# Shaping a minibinder against ApaG

The target is ApaG, a small protein from Gammaproteobacteria. The site is a stretch of its β-sheet together with the neighboring loops, and the binder is an 86-residue miniprotein that meets it with several strands and a helix.

Target sequence: MNQVNKVDITVETQYLKNQIPGKDKYAFAYKISIHNNGQQSVQLLNRYWLITDGNGEKTEVQGAGVIGEQPHIQIGDSFQYTSGAVLDTPVGTMQGYYEMQREDGERFQAEINVFSLAVPNAVN

Starting binder: PLKFNFQGYYVEFDILRRYRRGKLTVIEANVTIISEEGDILKVLVVVNYGEKEEFTVFFKPAKGEFTEDDVELVVFVVSAVIDYLN

The predicted pose of the binder on its target:
Amino acid sequence: MNQVNKVDITVETQYLKNQIPGKDKYAFAYKISIHNNGQQSVQLLNRYWLITDGNGEKTEVQGAGVIGEQPHIQIGDSFQYTSGAVLDTPVGTMQGYYEMQREDGERFQAEINVFSLAVPNAVN
Amino acid sequence: PLKFNFQGYYVEFDILRRYRRGKLTVIEANVTIISEEGDILKVLVVVNYGEKEEFTVFFKPAKGEFTEDDVELVVFVVSAVIDYLN
């Protein structure tokens, strides 16, 4: 298609059902896939996360790249990584963005739409 | 590096950097986890934690993909390290 900055971000979440020592904590994994459907290669420069727990308390996490890397993602390729979060509540949300740079030097934000971290209903 | 046993695994937690960003402490580390059978899991982690017991951890395997059990193990190892450091 004709979109120049089309970066598709998908997130898979999972509740980690075994308990962390020190009760009243809830662990989640999330796997992020960043797919470049645009017309130029891009480089992931920076990340920003806003994390909201079930009590409405907010945590902002930001930093350069992802662990020692600012990956270049070619047209049609994906970059994937897994992360975890531990909350004091059984539900919460995450949202944010990656700051990307096209090969022509222009920067843009690839938005990460809000997603939930939640303990599944009624399952052992 | 921190060296300890965790739930039958041998762990080396090699802190590369430790710094503050706003209200959060950030730890970047190379983690090696060795099972009783000798299986080795190597992972890079970035841990963000503050005054609360909540934390986030970003991790990427040195090779391949994580299983569900691997992800859980890394999160629990990180939790144990945070508890030790505080």
């Amino acid at each position: 298609m004709n979109q120049v900055n089309k970066v598709d971000i998908t997130v898979e979440t999972q509740y980690l059902k075994n308990q962390i020592p020190g009760k009243d904590k809830y662990a989640f994994a999330y796997k992020i896939s960043i797919h470049n459907n645009g017309q130029q290669s891009v480089q992931l420069l920076n990340r920003y996360w806003l994390i909201t727990d079930g009590n409405g308390e907010k945590t902002e996490v930001q930093g350069a790249g992802v662990i020692g890397e600012q990956p270049h993602i070619q047209i049609g390729d994906s970059f994937q990584y897994t992360s975890g979060a531990v909350l004091d509540t059984p539900v919460g949300t995450m949202q944010g963005y990656y700051e990307m740079q096209r090969e022509d030097g222009e920067r843009f934000q690839a938005e990460i739409n809000v997603f939930s971290l939640a303990v599944p209903n009624a399952v052992n | 590096p921190l060296k300890f046993n965790f739930q039958g695994y041998y762990v080396e937690f090699d802190i590369l950097r430790r710094y503050r960003r706003g209200k959060l402490t950030v730890i970047e580390a190379n983690v090696t986890i060795i099972s009783e059978e000798g299986d080795i899991l190597k992972v890079l982690v970035v841990v963000n934690y503050g005054e609360k017991e909540e934390f986030t951890v970003f991790f990427k395997p040195a090779k391949g993909e994580f299983t569900e059990d691997d992800v859980e193990l890394v999160v629990f190892v990180v939790s144990a390290v945070i508890d030790y450091l505080n």

Every structure here is predicted, and every outcome is computed from those structures rather than measured. Each step makes one mutation in the running best and is compared with it.

## The binder's helix and sheet

Q: Step 1 is E68H. In the binder's helix, Glu68 hydrogen-bonds to target Gln14 and rests against it. What does histidine do here?

A: It is predicted to be strongly deleterious and is dropped. The variant cannot be placed reliably on the target, so its contacts are unknown. Histidine may be a poor match for glutamate's reach or charge.

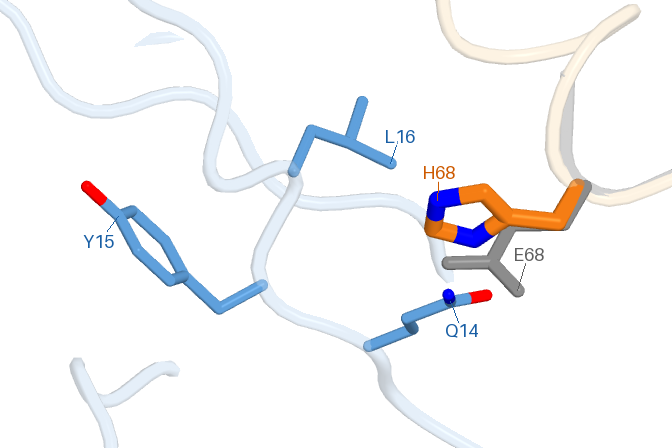
E68H overlaid on the earlier pose near target Gln14, Tyr15 and Leu16, with the old side chain gray, the new one orange and target residues blue. Only one of the repeated predictions is pictured each time, with dashes for its possible hydrogen bonds; the text follows the consensus of the predictions, so the two can differ.

Q: Binder Val45, in strand 4, has no consistent contact with the target. How does V45M fare in step 2?

A: It is predicted to destabilize the complex, so valine stays. Met45 makes no consistent contact either. Elsewhere, binder Arg21 loses target Gln62 and binder Leu24 loses target Thr59, while other contacts form. The longer side chain may act indirectly by shifting the sheet.

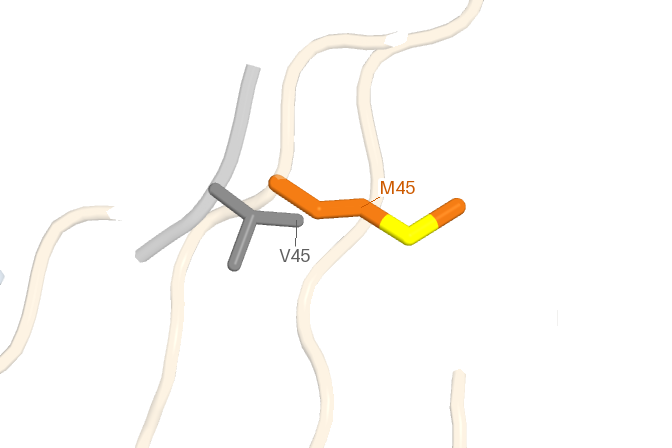
V45M with the old binder overlaid on the new pose and no target residue near enough to draw.

Q: Val75 in the binder's helix lies against target Leu16. What follows from V75N in step 3?

A: The complex is predicted to be greatly destabilized, and the mutation is discarded. No trustworthy binding arrangement emerges. A likely cause is the cost of putting a polar amide into a hydrophobic contact.

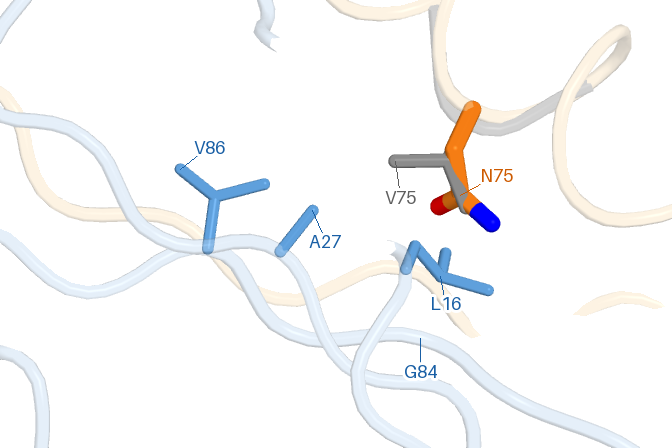
V75N overlaid on the earlier pose, with target Leu16, Ala27, Gly84 and Val86.

Q: Binder Lys60, in strand 5, forms a salt bridge with target Glu69. What is the effect of K60N in step 4?

A: The mutation is predicted to be strongly deleterious, leaving the starting design as the running best. The variant's position on the target is uncertain, but a short, uncharged asparagine cannot form that salt bridge, which may account for the loss.

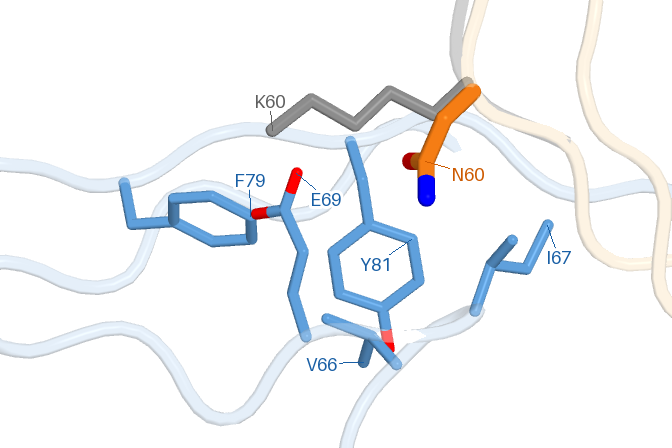
K60N overlaid on the earlier pose, with target residues including Ile67, Glu69 and Tyr81.

## Along the target's loops

Q: Step 5 is E53G. In a binder loop, Glu53 lies against target Lys25 and pairs with its charge. What happens with glycine?

A: Glycine is predicted to destabilize the complex and is not kept. It only grazes Lys25, and neighboring binder Glu54 loses contact with target Asp53 and Leu87. The missing salt bridge and a looser loop could both contribute.

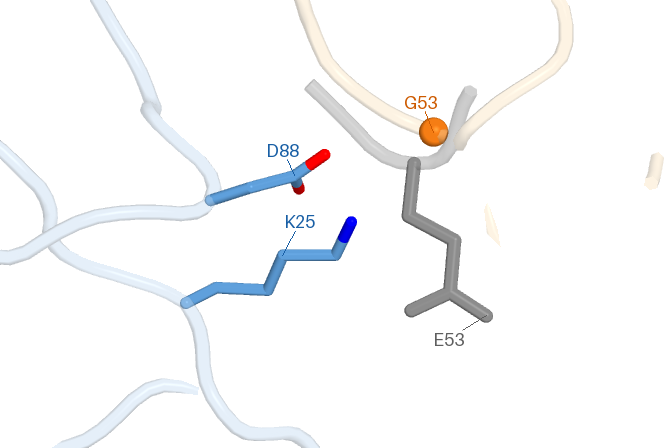
E53G with target Lys25 and Asp88.

Q: Binder Leu44, in strand 4, just brushes target Ile67. How does L44F compare in step 6?

A: It is predicted to be neutral, so the running best is unchanged. Phe44 makes only a glancing contact with target Gly68, and in this design the ring apparently adds little packing.

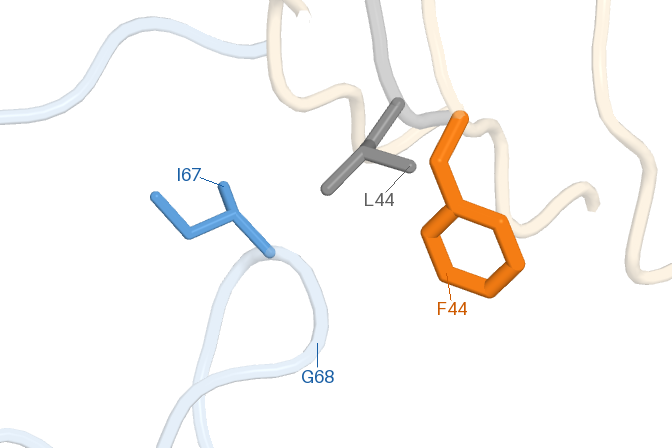
L44F with target Ile67 and Gly68.

Q: Phe76 in the binder's helix sits against target Asn18 and Ile20. What does F76L do in step 7?

A: The mutation is predicted to be deleterious, and phenylalanine stays. Leu76 still meets Ile20 but loses Asn18. It seems to cover less of this loop while offering no polar contact in exchange.

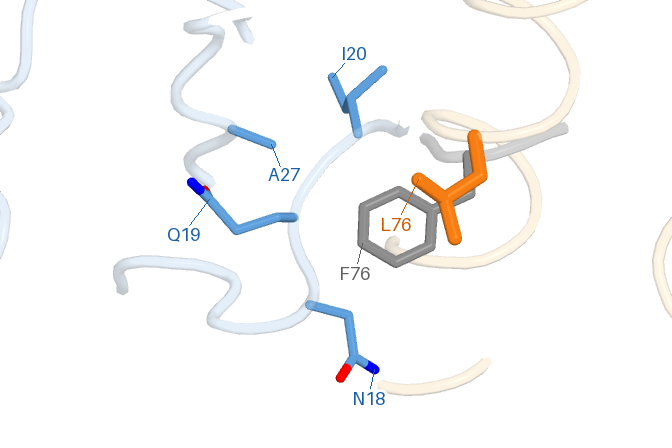
F76L with target Asn18, Gln19, Ile20 and Ala27.

## The paired strands and the patch around target Lys25

Q: Binder Phe58, in strand 5, touches target Ile67, Tyr81 and Ser83. What comes of F58E in step 8?

A: It is predicted to stabilize the complex, and the variant becomes the running best. Glu58 retains contact with Ile67 and Ser83, loses Tyr81 and forms a salt bridge with target Arg47. Elsewhere, binder Glu53 gains a bridge to target Lys23, while binder Val57 loses a backbone hydrogen bond to Ser83. Pairing with Arg47 probably outweighs the lost aromatic packing.

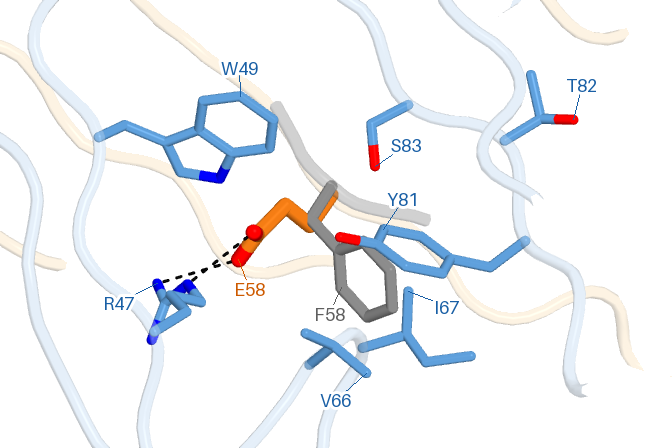
F58E with target residues including Arg47, Ile67, Tyr81 and Ser83.

Q: Ser79 in the binder's helix hydrogen-bonds to target Lys25. How does S79E fare in step 9?

A: The prediction is neutral, and serine is retained. Glu79 forms a salt bridge with Lys25, and binder Phe59 regains a backbone hydrogen bond with target Thr82 that the starting design had. However, binder Glu53 loses its bridge to target Lys23, so the changes may offset one another.

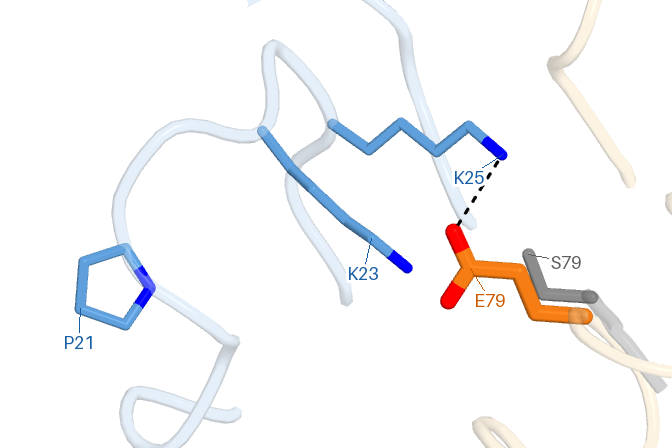
S79E with target Pro21, Lys23 and Lys25.

Q: In the running best, Phe59 of binder strand 5 leans on target Ser83. What does F59I bring in step 10?

A: It is predicted to be strongly beneficial and is carried forward with F58E. Ile59 makes a backbone-to-backbone hydrogen bond with target Thr82, which binder Val71 now also touches. Binder Glu58 trades its packing against Ser83 for a hydrogen bond to the backbone of target Ile67. Isoleucine favors β-strands and may seat this whole segment better. The Thr82 bond alone is an unlikely explanation, since it also appears in the neutral step 9.

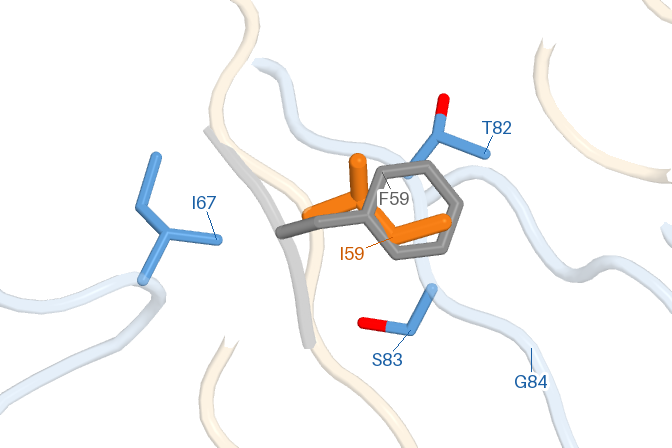
F59I with target Ile67, Thr82, Ser83 and Gly84.

Q: Binder Glu58 now pairs with target Arg47, touches Val66 and Ile67, and bonds to the Ile67 backbone. What is the effect of E58H in step 11?

A: Histidine is predicted to destabilize the complex greatly, so glutamate stays. His58 hydrogen-bonds to target Arg47 and Ser83, but the salt bridge and the bond to Ile67 are gone, as is the bond from binder Ile59 to target Thr82. A largely uncharged ring appears to be a poor substitute for an acid beside this arginine.

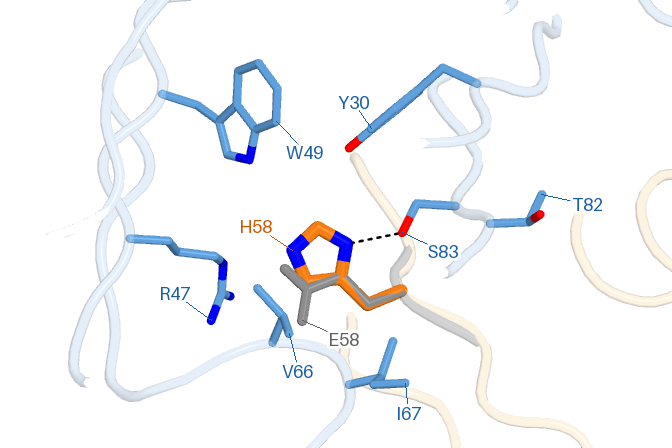
E58H with target residues including Arg47, Val66, Ile67 and Ser83.

Q: Asp83 in the binder's helix forms a salt bridge with target Lys25. What happens with D83Q in step 12?

A: It is predicted to be neutral and is not adopted. Gln83 hardly reaches Lys25, but binder Glu53 picks up a salt bridge to that lysine, plausibly making up the difference.

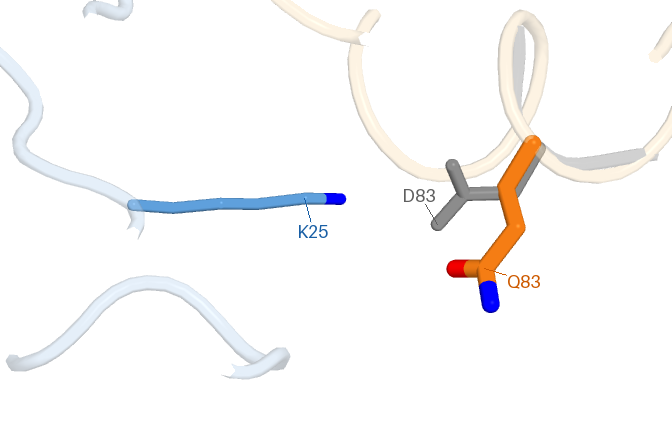
D83Q with target Lys25.

Q: Step 13 is E58S, replacing the binder glutamate that meets target Arg47, Val66 and Ile67. How does serine compare?

A: Serine is predicted to be strongly deleterious and is set aside. It touches Ile67 and hydrogen-bonds to target Ser83 but does not engage Arg47. With phenylalanine and histidine also trailing glutamate, negative charge looks like the useful property here.

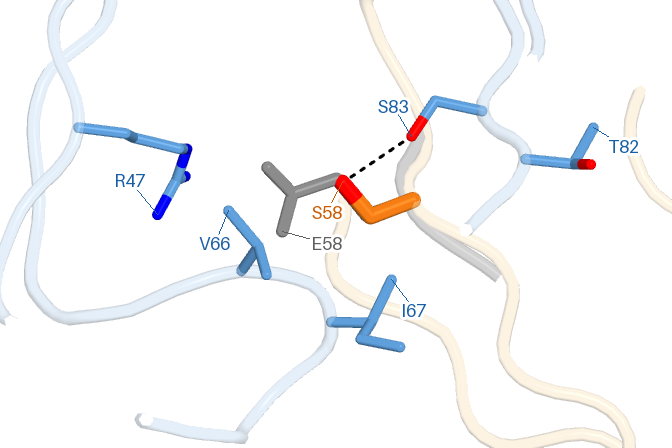
E58S with target Arg47, Val66, Ile67, Thr82 and Ser83.

## The polar flank

Q: Lys52, in a binder loop, forms salt bridges with target Asp53 and Glu57. What does K52T do in step 14?

A: The complex is predicted to be about as stable as before, and lysine stays. Thr52 loses both bridges and only skims target Asp88. The contacts do not explain why this costs so little, though salt bridges exposed to water often contribute only modestly.

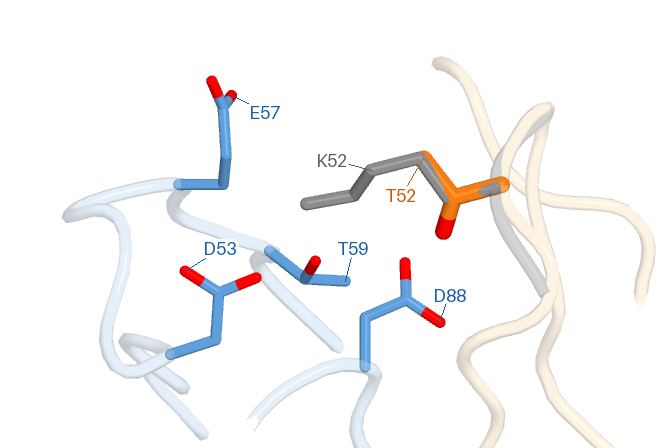
K52T with target Asp53, Glu57, Thr59 and Asp88.

Q: Binder Arg21, in strand 2, lies against target Gln62 and hydrogen-bonds to its backbone. What follows from R21H in step 15?

A: The mutation is predicted to be neutral, and the running best stands. His21 keeps the packing without the hydrogen bond, suggesting that this bond matters little.

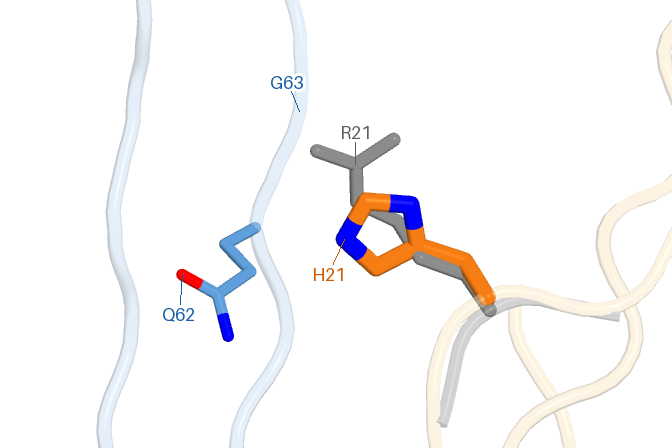
R21H with target Gln62 and Gly63.

## The sheet edge and neighboring loops

Q: Binder Val57, in strand 5, rests on target Gly84, and their backbones share a hydrogen bond. How does V57S fare in step 16?

A: It is predicted to destabilize the complex and is dropped. Ser57 keeps the backbone bond but loses the packing. Glycine has no side chain, so valine's bulk probably fills space that serine leaves open.

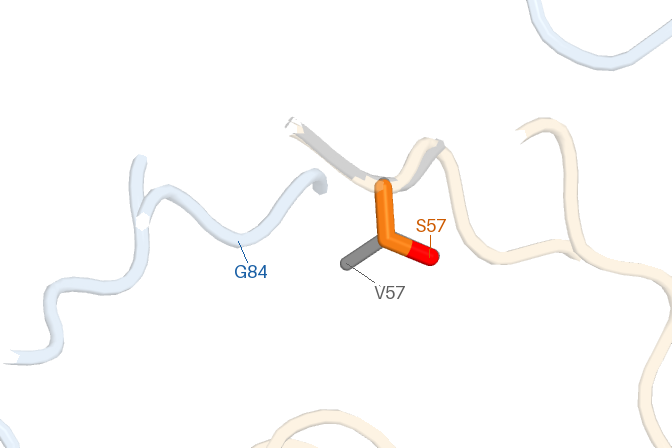
V57S with target Gly84.

Q: Binder Ile59 shares a backbone hydrogen bond with target Thr82. What comes of I59V in step 17?

A: Valine is predicted to be strongly deleterious, so isoleucine remains. Val59 loses that bond and makes only faint contact with target Ile67, Thr82 and Ser83. Both residues favor strands, so strand preference cannot be the whole story. Isoleucine's size and shape may position the backbone, though the contacts do not show how.

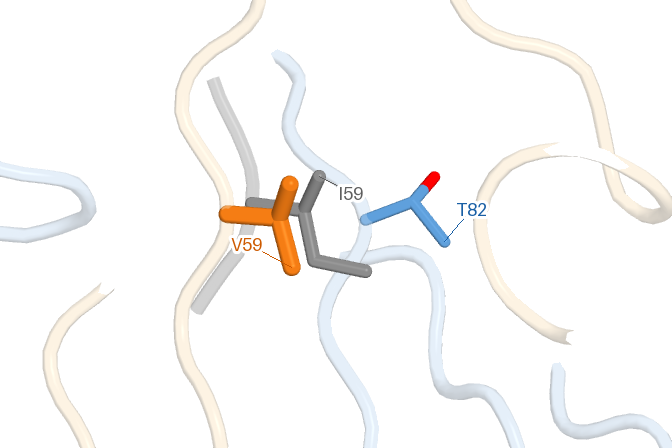
I59V with target Thr82.

Q: Step 18 makes L44F in the binder carrying F58E and F59I, where Leu44 lightly touches target Ile67. What is the result?

A: The mutation is predicted to be beneficial and joins the running best. Phe44 now packs against Ile67. Binder Phe66 also gains contact with target Thr82, and binder Asp83 pairs with target Lys23, although hydrogen bonds to target Gln14 and Lys25 are lost. The same mutation is neutral in step 6, so the strand 5 changes may have brought Ile67 within the ring's reach.

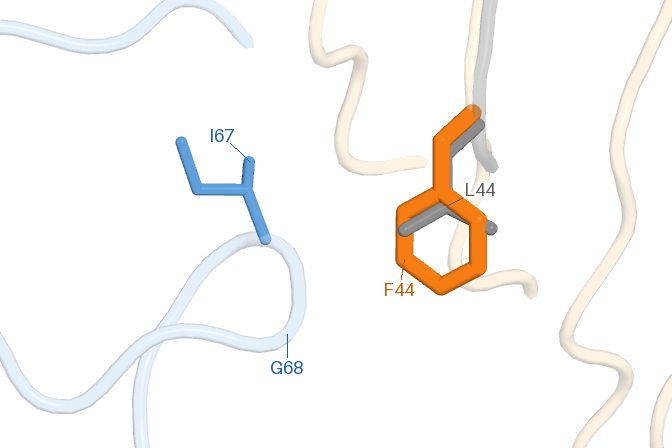
L44F beside target Ile67 and Gly68.

Q: Binder Phe76 now covers target Asn18, Gln19 and Ile20. What does F76Q do in step 19?

A: It is predicted to be neutral and is not carried forward. Gln76 hydrogen-bonds to the Gln19 backbone, and binder Glu72 gains a bond to the backbone of target Lys17. These polar contacts may compensate for lost packing in a way leucine cannot, although step 7 starts from a different design.

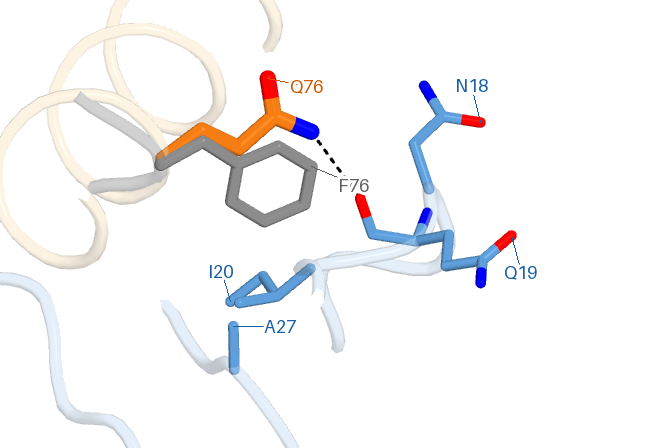
F76Q with target Asn18, Gln19, Ile20 and Ala27.

## The whole interface

The best design overall comes from step 18 and carries L44F, F58E and F59I. Its interface is modelled with confidence, and its complex is predicted to be far more stable than the starting one.

Final binder: PLKFNFQGYYVEFDILRRYRRGKLTVIEANVTIISEEGDILKVFVVVNYGEKEEFTVEIKPAKGEFTEDDVELVVFVVSAVIDYLN

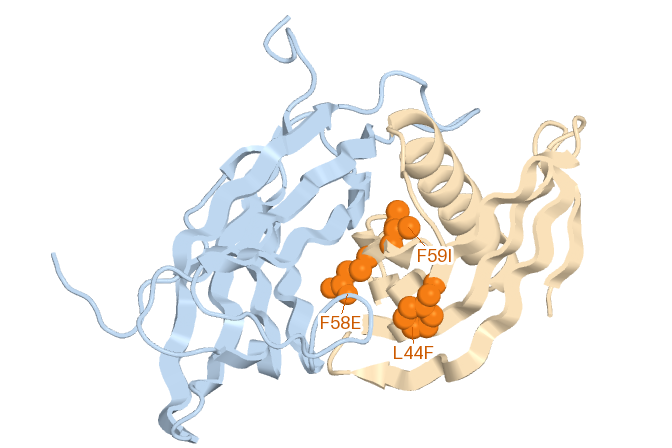
The final complex, with the target pale blue, the binder pale orange and the side chains that differ from the start as orange spheres.

Q: What does ApaG want from a binder?

A: The predictions favor a strand that extends the target's sheet, with binder Phe55, Val57 and Ile59 bonding backbone to backbone with target Val86, Gly84 and Thr82. Side chains still matter along this strand: valine is preferred to serine at binder position 57, and isoleucine is much preferred to phenylalanine or valine at 59.

On the same strand they favor complementary charges, with binder Glu58 facing target Arg47 and binder Lys60 facing target Glu69. The uncharged polar replacements tried there are predicted to be very costly. With Glu58 and Ile59 in place, an aromatic ring at binder position 44 adds packing against target Ile67.

Around this core, the models favor binder Glu53 near target Lys23 and Lys25, binder Glu68 by target Gln14, and a hydrophobic valine at binder position 75. Binder position 76 accepts phenylalanine or a hydrogen-bonding glutamine.

They advise against glycine at binder position 53, histidine at 68, asparagine at 75, leucine at 76 and methionine at 45, even though that last position has no lasting target contact. Binder positions 21, 52, 79 and 83 each tolerate the one substitution tried, so adding or removing a salt bridge or hydrogen bond does not always change predicted stability.